A surface that mixes glutamates with leucines and aromatic rings poses a chemical problem for a binder: it must cover the hydrophobic groups without stripping water from charges that then find no partner. The largely helical site studied here was such a surface. It belonged to a bacterial HigA family addiction module antidote protein, and the binder was a nanobody.

Target sequence: MSRPPTHPGEYIEETLEELNMSARELSLVLGVPTNRITEIVRGRRGITADTALRIGRWLGTGPDVWMNLQKTWELRTAEQDHGADIERSVRPREVAEADSPVYGT

Starting nanobody: EVQLVESGGGVVQPGGSLRLSCVASRISSKIRLAAWYRQTPGNQRDWLATIMLKGTTFYADSVKGRFTVSRDNAKNTVYLQMNSLRPEDTALYYCRDFKPDYWGQGTLVTVSS

Predicted structure:
Amino acid sequence: MSRPPTHPGEYIEETLEELNMSARELSLVLGVPTNRITEIVRGRRGITADTALRIGRWLGTGPDVWMNLQKTWELRTAEQDHGADIERSVRPREVAEADSPVYGT
Amino acid sequence: EVQLVESGGGVVQPGGSLRLSCVASRISSKIRLAAWYRQTPGNQRDWLATIMLKGTTFYADSVKGRFTVSRDNAKNTVYLQMNSLRPEDTALYYCRDFKPDYWGQGTLVTVSS
């Protein structure tokens, strides 16, 4: 029932819609197989560094924003799928109470 | 033919704020996928933020948390709110509309003490 994290492919799909382009047209622009684009848009494939470099050059954003979207999706997905198990099975490293940092991870 | 006009640039002190505007000159053309860039002397244009017609936004790491892109579709206008400005934010700021692929002429922002 919780909303799944936004896959980076949803942003690619929205971009294609706003530019009135197909996945095939994008694949030709990027020099990649069409199924790479369709699988990303469907949320079945992540954005790799190679794909991020290609999209980043095409849109003029550079690759970092695309890698960050992928990272965020992976972390949010793992938190939803495994977070409770991780909290039960992995304890924080204990530190002295007087020295506990305010900004621990 | 769409022409984009940026405005709102000026001189501000470090820590100050500015709001840039980008408007399409023709009523028949709606800004759809839009972005803000900046350029310093001797450098390539750096991407800052993108906004989609539906309101989805992306930011470069360098400005995330300080800059906010927004739009008013009734006015066919895209904005860039810039807070906590630093001297390194001094640049010529450009608006881009991706369909058709147009750039504005730019608006100068100078951050100096």

All structures and effects on binding came from prediction rather than laboratory tests. Numbering runs sequentially along each chain, not by an antibody scheme.

At the start, the nanobody's CDR2 loop lay against the target helix bearing Tyr11, Glu14 and Glu18. CDR1 and CDR3 met target Leu19, CDR3 also reached target Leu59, and framework Trp47 rested on target Thr61 and Val65. Each design was made from, and compared with, the parent sequence, meaning the best found so far.

## Design 1: position 32

Relative to the parent sequence, phenylalanine in place of Arg32 in CDR1 was predicted to bind about the same. Both side chains only grazed target Glu18, so removing the charge presumably cost little. The binder's Leu33 lost its packing on target Leu19, and Lys99 moved its hydrogen bond from the backbone of target Leu19 to that of Glu18. The parent stayed.

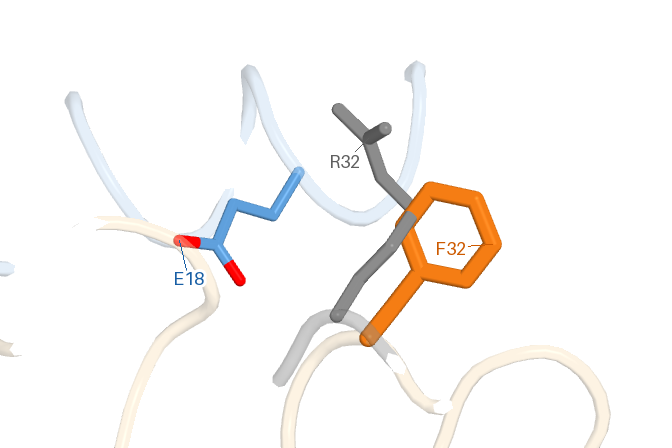
Phenylalanine in place of Arg32 near target Glu18, with the old side chain gray, the new one orange and target residues blue. Only one of the repeated predictions is pictured each time, with dashes for its possible hydrogen bonds; a bond that most other predictions lack is treated as absent in the text.

## Design 2: positions 33, 96 and 99

Glycine in place of Leu33, glutamine in place of Arg96 and threonine in place of Lys99 were together predicted to be highly detrimental to binding. No reliable binding geometry emerged. Leu33 in CDR1 and Lys99 in CDR3 had both covered target Leu19, while Arg96 merely brushed target Leu59. Uncovering Leu19 was a plausible cause, although no mutation could be blamed individually. All were discarded.

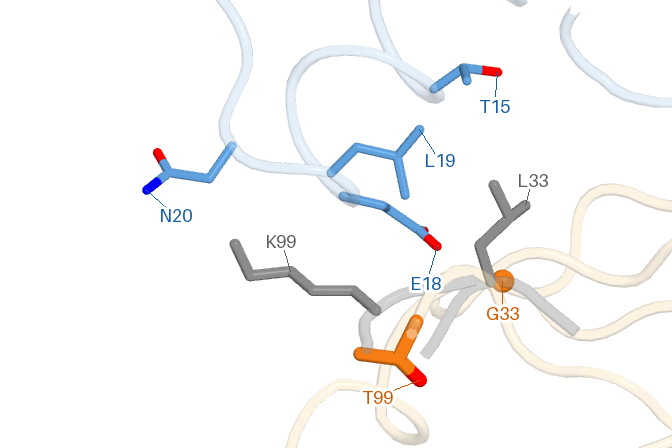
Glycine at 33 and threonine at 99, superimposed on the parent's pose beside target Thr15, Glu18, Leu19 and Asn20.

## Design 3: position 98

With proline in place of Phe98 in CDR3, predicted affinity fell sharply. Phenylalanine had packed against target Leu59, whereas proline only skimmed target Leu19, and the binder's Leu33 lost its contact with Leu19. Proline offers little reach and restricts the backbone, either of which may have hurt. Phe98 was retained.

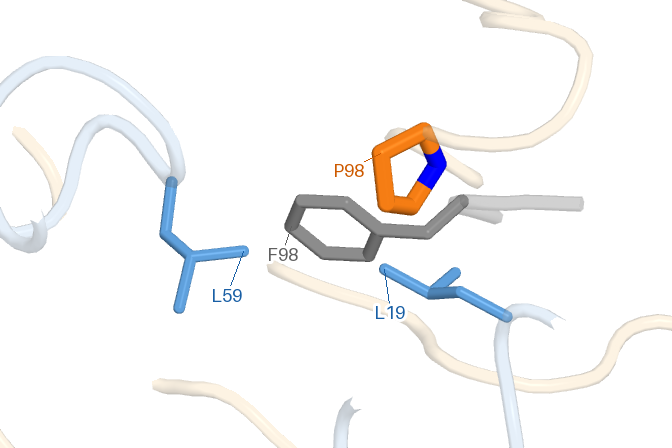
Proline in place of Phe98, with target Leu19 and Leu59.

## Design 4: position 53

In terms of modelled binding, tryptophan in place of Leu53 in CDR2 was a step backward. The residue's hydrogen bond to target Glu18 survived, since it used the binder's backbone. Farther away, framework Asp61 lost its hydrogen bond to target Asn68. The bulky indole may have shifted the nanobody, but local contacts gave no clear explanation. The mutation was dropped.

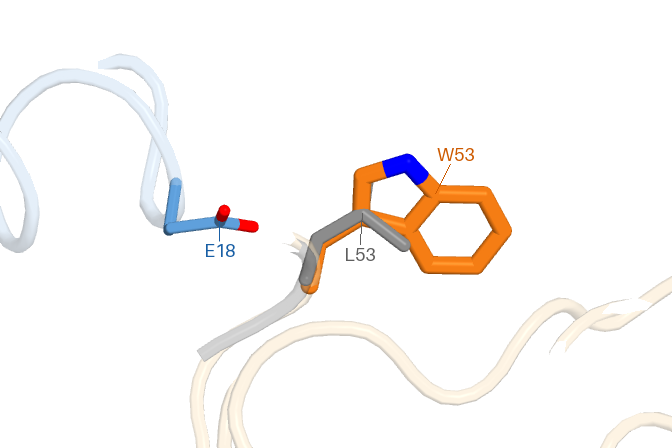
Tryptophan in place of Leu53 beside target Glu18.

## Design 5: position 58

With valine in place of Phe58 in CDR2, the interface was predicted to bind about as well as before. Phenylalanine had touched target Tyr11 and Leu69, while the shorter valine reached only Tyr11. An aromatic ring thus seemed unnecessary on this hydrophobic patch, but with no gain the parent stood.

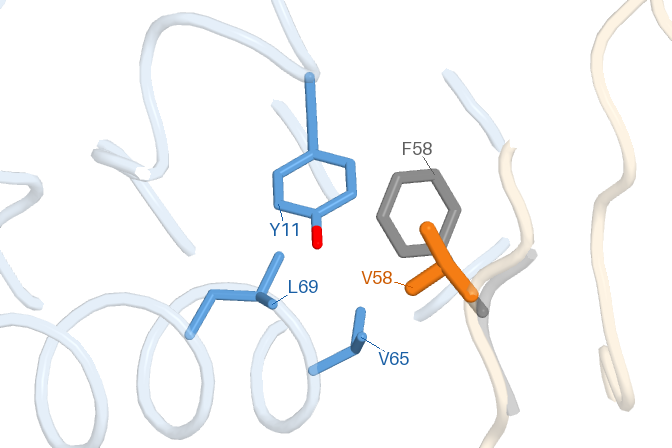
Valine in place of Phe58, with target Tyr11, Val65 and Leu69.

## Design 6: position 52

Relative to the parent sequence, tyrosine in place of Met52 in CDR2 was predicted to bind better. It preserved methionine's packing on target Glu14, Thr15 and Glu18, and added hydrogen bonds to Thr15 and the backbone of Tyr11. A ring tipped with a hydroxyl can cover a helix while satisfying its polar groups, which likely explained the gain. The binder's Phe58 also traded target Leu69 for Trp66. This design became the parent.

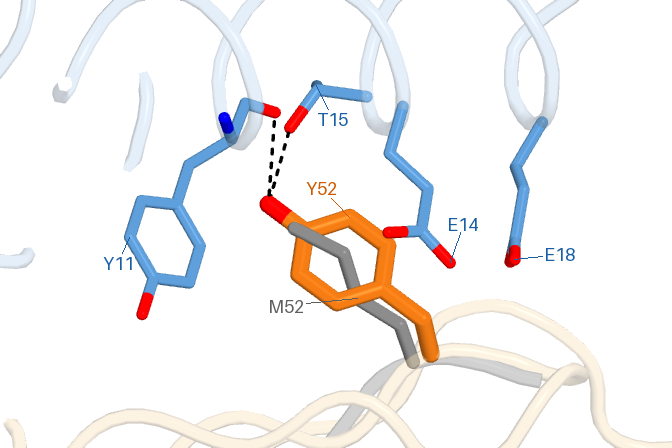
Tyrosine in place of Met52 against target Tyr11, Glu14, Thr15 and Glu18.

## Design 7: positions 52, 53 and 99

Combining isoleucine in place of Tyr52, asparagine in place of Leu53 and tyrosine in place of Lys99 was expected to be very damaging to binding. The complex could not be modelled with confidence. Isoleucine cannot make Tyr52's side-chain hydrogen bonds, and the lysine that had held target Leu19 was gone too. Their effects could not be separated from the change at 53, and the parent was kept.

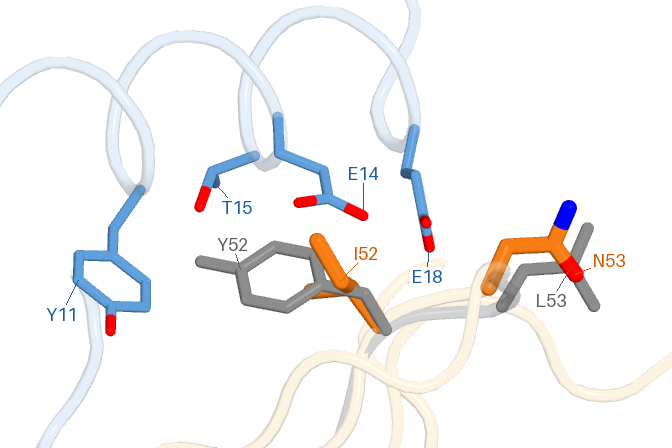
Isoleucine at 52 and asparagine at 53, superimposed on the parent's pose near target Tyr11, Glu14, Thr15 and Glu18.

## Design 8: position 96

Tyrosine in place of Arg96 in CDR3 left predicted affinity about level. Arginine had been at the fringe of target Leu59, and tyrosine made no consistent contact. Elsewhere, the binder's Tyr37 and Tyr52 lost their hydrogen bonds to the target backbone, Phe58 returned from target Trp66 to Leu69, and Asp61 approached the like-charged target Asp64. These shifts had little apparent net effect, and Arg96 stayed.

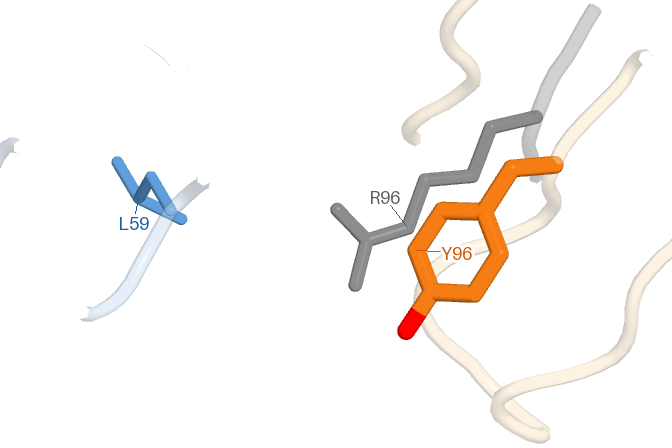
Tyrosine in place of Arg96 near target Leu59.

## Design 9: position 56

In terms of computed binding, lysine in place of Thr56 in CDR2 was neither a gain nor a loss. Threonine had packed on target Tyr11 and hydrogen-bonded to Glu14. Lysine kept the packing and formed salt bridges with target Glu10 and Glu14, while the binder's Tyr52 also settled against Tyr11. The cost of desolvating and ordering lysine may have offset the attraction. It was not adopted.

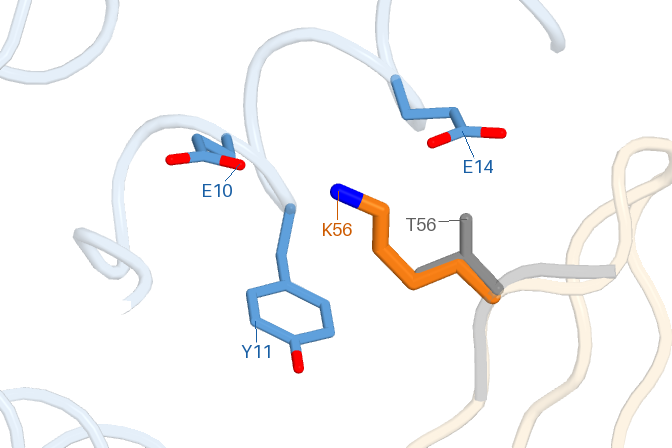
Lysine in place of Thr56, with target Glu10, Tyr11 and Glu14.

## Design 10: position 56

With arginine in place of Thr56, the interface was predicted to bind better. Threonine's hydrogen bond again gave way to salt bridges with target Glu10 and Glu14, and both this residue and the binder's Tyr52 packed on target Tyr11. These contacts matched lysine's and so did not explain the difference. Arginine's flat guanidinium may pair better with carboxylates beside an aromatic ring. Arg56 joined Tyr52 in the parent.

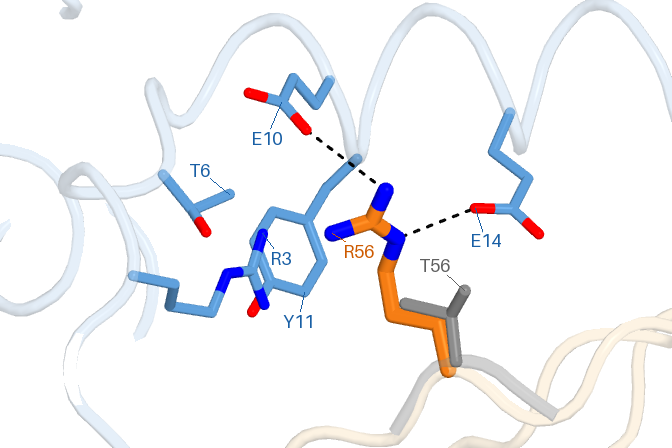
Arginine in place of Thr56, with target Glu10, Tyr11 and Glu14 and nearby Arg3 and Thr6.

## Design 11: positions 53, 58 and 98

Relative to the parent sequence, a design with histidine in place of Leu53, leucine in place of Phe58 and histidine in place of Phe98 was predicted to bind better. His53 kept the backbone hydrogen bond to target Glu18, and His98 still packed on target Leu59. Leu58 added target Leu69 to phenylalanine's contacts with Tyr11, Val65 and Trp66, perhaps fitting that patch more closely.

The binder's Arg32 gained a salt bridge with target Glu18, and Tyr37 a hydrogen bond to the backbone of target Gly60. Against this, Leu33 lost a backbone hydrogen bond to Glu18, Tyr52 lost its packing on Tyr11, and Asp61 neared target Asp64. No single mutation could be credited, and all three were carried forward.

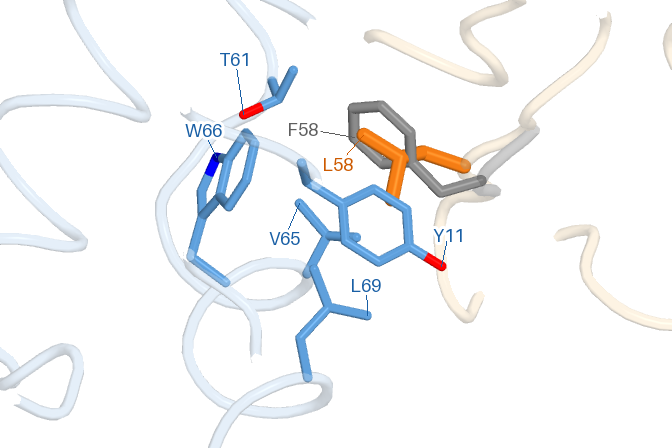
Leucine in place of Phe58 among target Tyr11, Thr61, Val65, Trp66 and Leu69.

## Design 12: position 98

Phenylalanine in place of His98, a reversion, was expected to be neutral for binding. Either ring packed on target Leu59, although the binder's Tyr37 lost its hydrogen bond to target Gly60. The gain predicted for design 11 therefore probably owed more to position 53, position 58 or both. His98 remained.

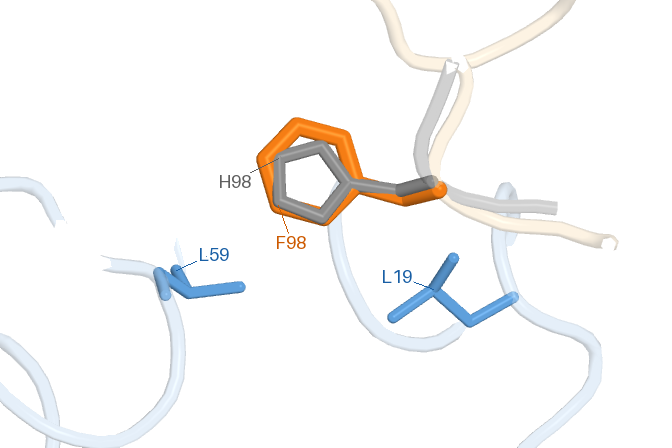
Phenylalanine in place of His98, with target Leu19 and Leu59.

## Design 13: position 32

With glycine in place of Arg32, predicted affinity was roughly maintained. The salt bridge to target Glu18 disappeared, as did the hydrogen bond from the binder's Lys99 to the backbone of target Leu19. Neither seemed essential, perhaps because water could replace those partners. The parent was unchanged.

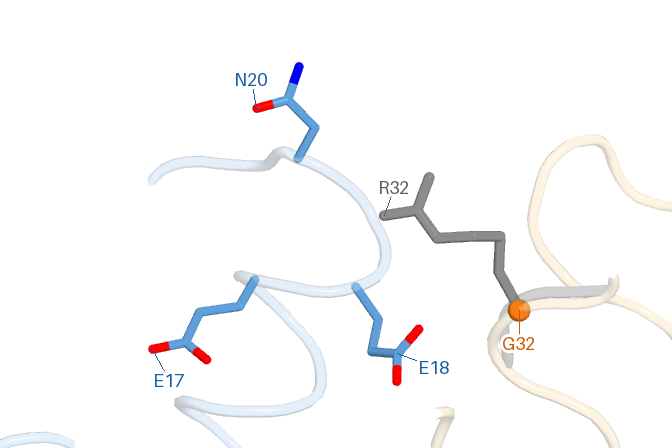
Glycine in place of Arg32 near target Glu17, Glu18 and Asn20.

## Design 14: position 59

In terms of modelled binding, leucine in place of the binder's Tyr59 in CDR2 made no clear difference. Both residues had only marginal contact with target Val65, suggesting that this side chain lay largely outside the interface. Tyr59 was kept.

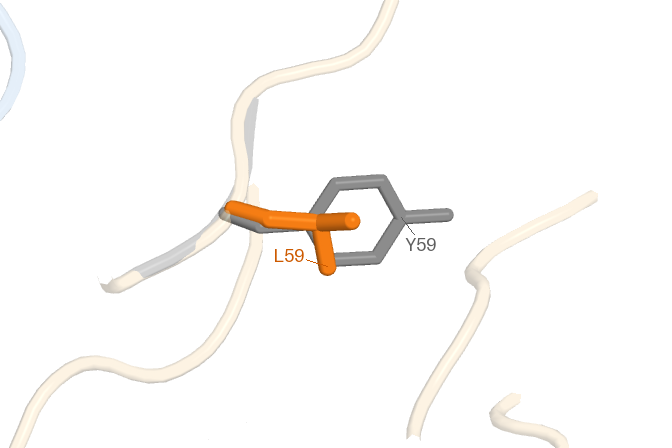
Leucine in place of Tyr59, with no target residue close enough to draw.

## Design 15: position 58

With proline in place of Leu58, the interface was predicted to bind worse. Contacts with target Val65, Trp66 and Leu69 vanished, leaving Tyr11. Valine had been tolerated with similarly limited contact in an earlier parent, so lost packing may not have been the whole cause. Proline's rigid backbone and missing amide hydrogen may also have disturbed the strand. Leu58 stayed.

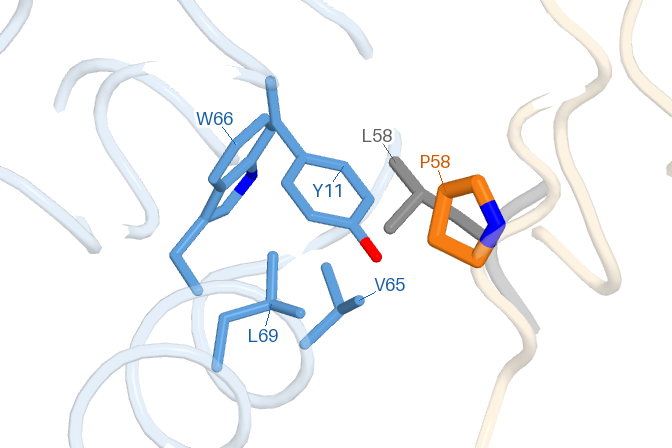
Proline in place of Leu58, with target Tyr11, Val65, Trp66 and Leu69.

## Design 16: positions 33, 57 and 99

Relative to the parent sequence, a design with tryptophan in place of Leu33, tryptophan in place of Thr57 and tyrosine in place of Lys99 was predicted to bind far worse. Trp33 extended leucine's packing on target Glu18 and Leu19 to Thr15 and Leu59, while CDR2 position 57 remained peripheral to target Tyr11. Tyr99 touched target Leu19 but lost lysine's hydrogen bond to its backbone and the contact with Asn20.

The binder's His98 also left target Leu59, and Tyr37 lost its hydrogen bond to target Gly60. Crowding by Trp33 was one possible cause, but the mutations were not tested separately. None was kept.

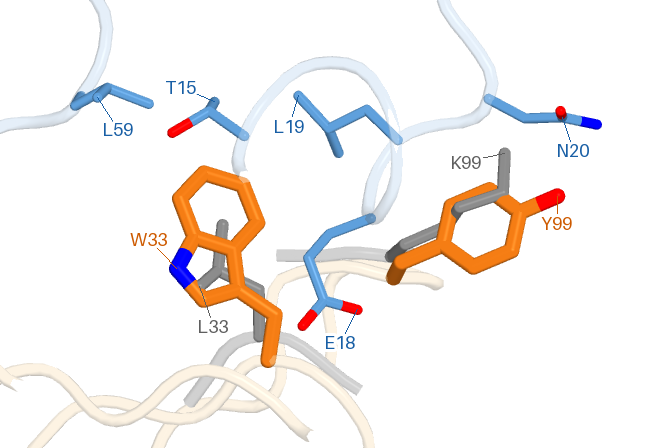
Tryptophan at 33 and tyrosine at 99, with target Thr15, Glu18, Leu19, Asn20 and Leu59.

## What the predictions favored

The best overall was design 11, carrying Tyr52, His53, Arg56, Leu58 and His98. Its interface was modelled with confidence, and it was predicted to bind far better than the starting nanobody.

Final sequence: EVQLVESGGGVVQPGGSLRLSCVASRISSKIRLAAWYRQTPGNQRDWLATIYHKGRTLYADSVKGRFTVSRDNAKNTVYLQMNSLRPEDTALYYCRDHKPDYWGQGTLVTVSS

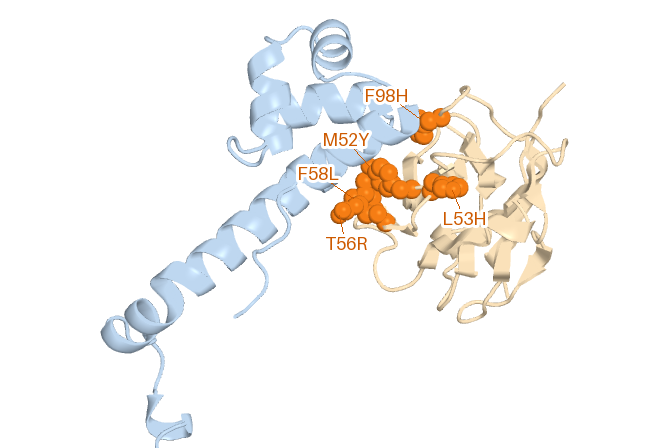
The final complex, with the target pale blue, the binder pale orange and side chains that differ from the start as orange spheres.

The predictions favored a CDR2 matched to the target's acidic helix: tyrosine at 52 to pack and hydrogen-bond around Thr15, and arginine at 56 to pair with Glu10 and Glu14, where lysine brought no gain. Binder position 58 suited a hydrophobic side chain, with leucine spanning target Tyr11, Val65, Trp66 and Leu69. Position 98 accepted either histidine or phenylalanine against target Leu59. Framework Trp47 and Tyr37 supported the interface but were never varied.

Binder positions 32, 59 and 96 tolerated the replacements tried, without benefit. The predictions argued against proline at 58 or 98 and tryptophan at 53. They also favored keeping the binder's Leu33 and Lys99 over target Leu19, since every design that replaced either fared far worse, though always alongside other mutations.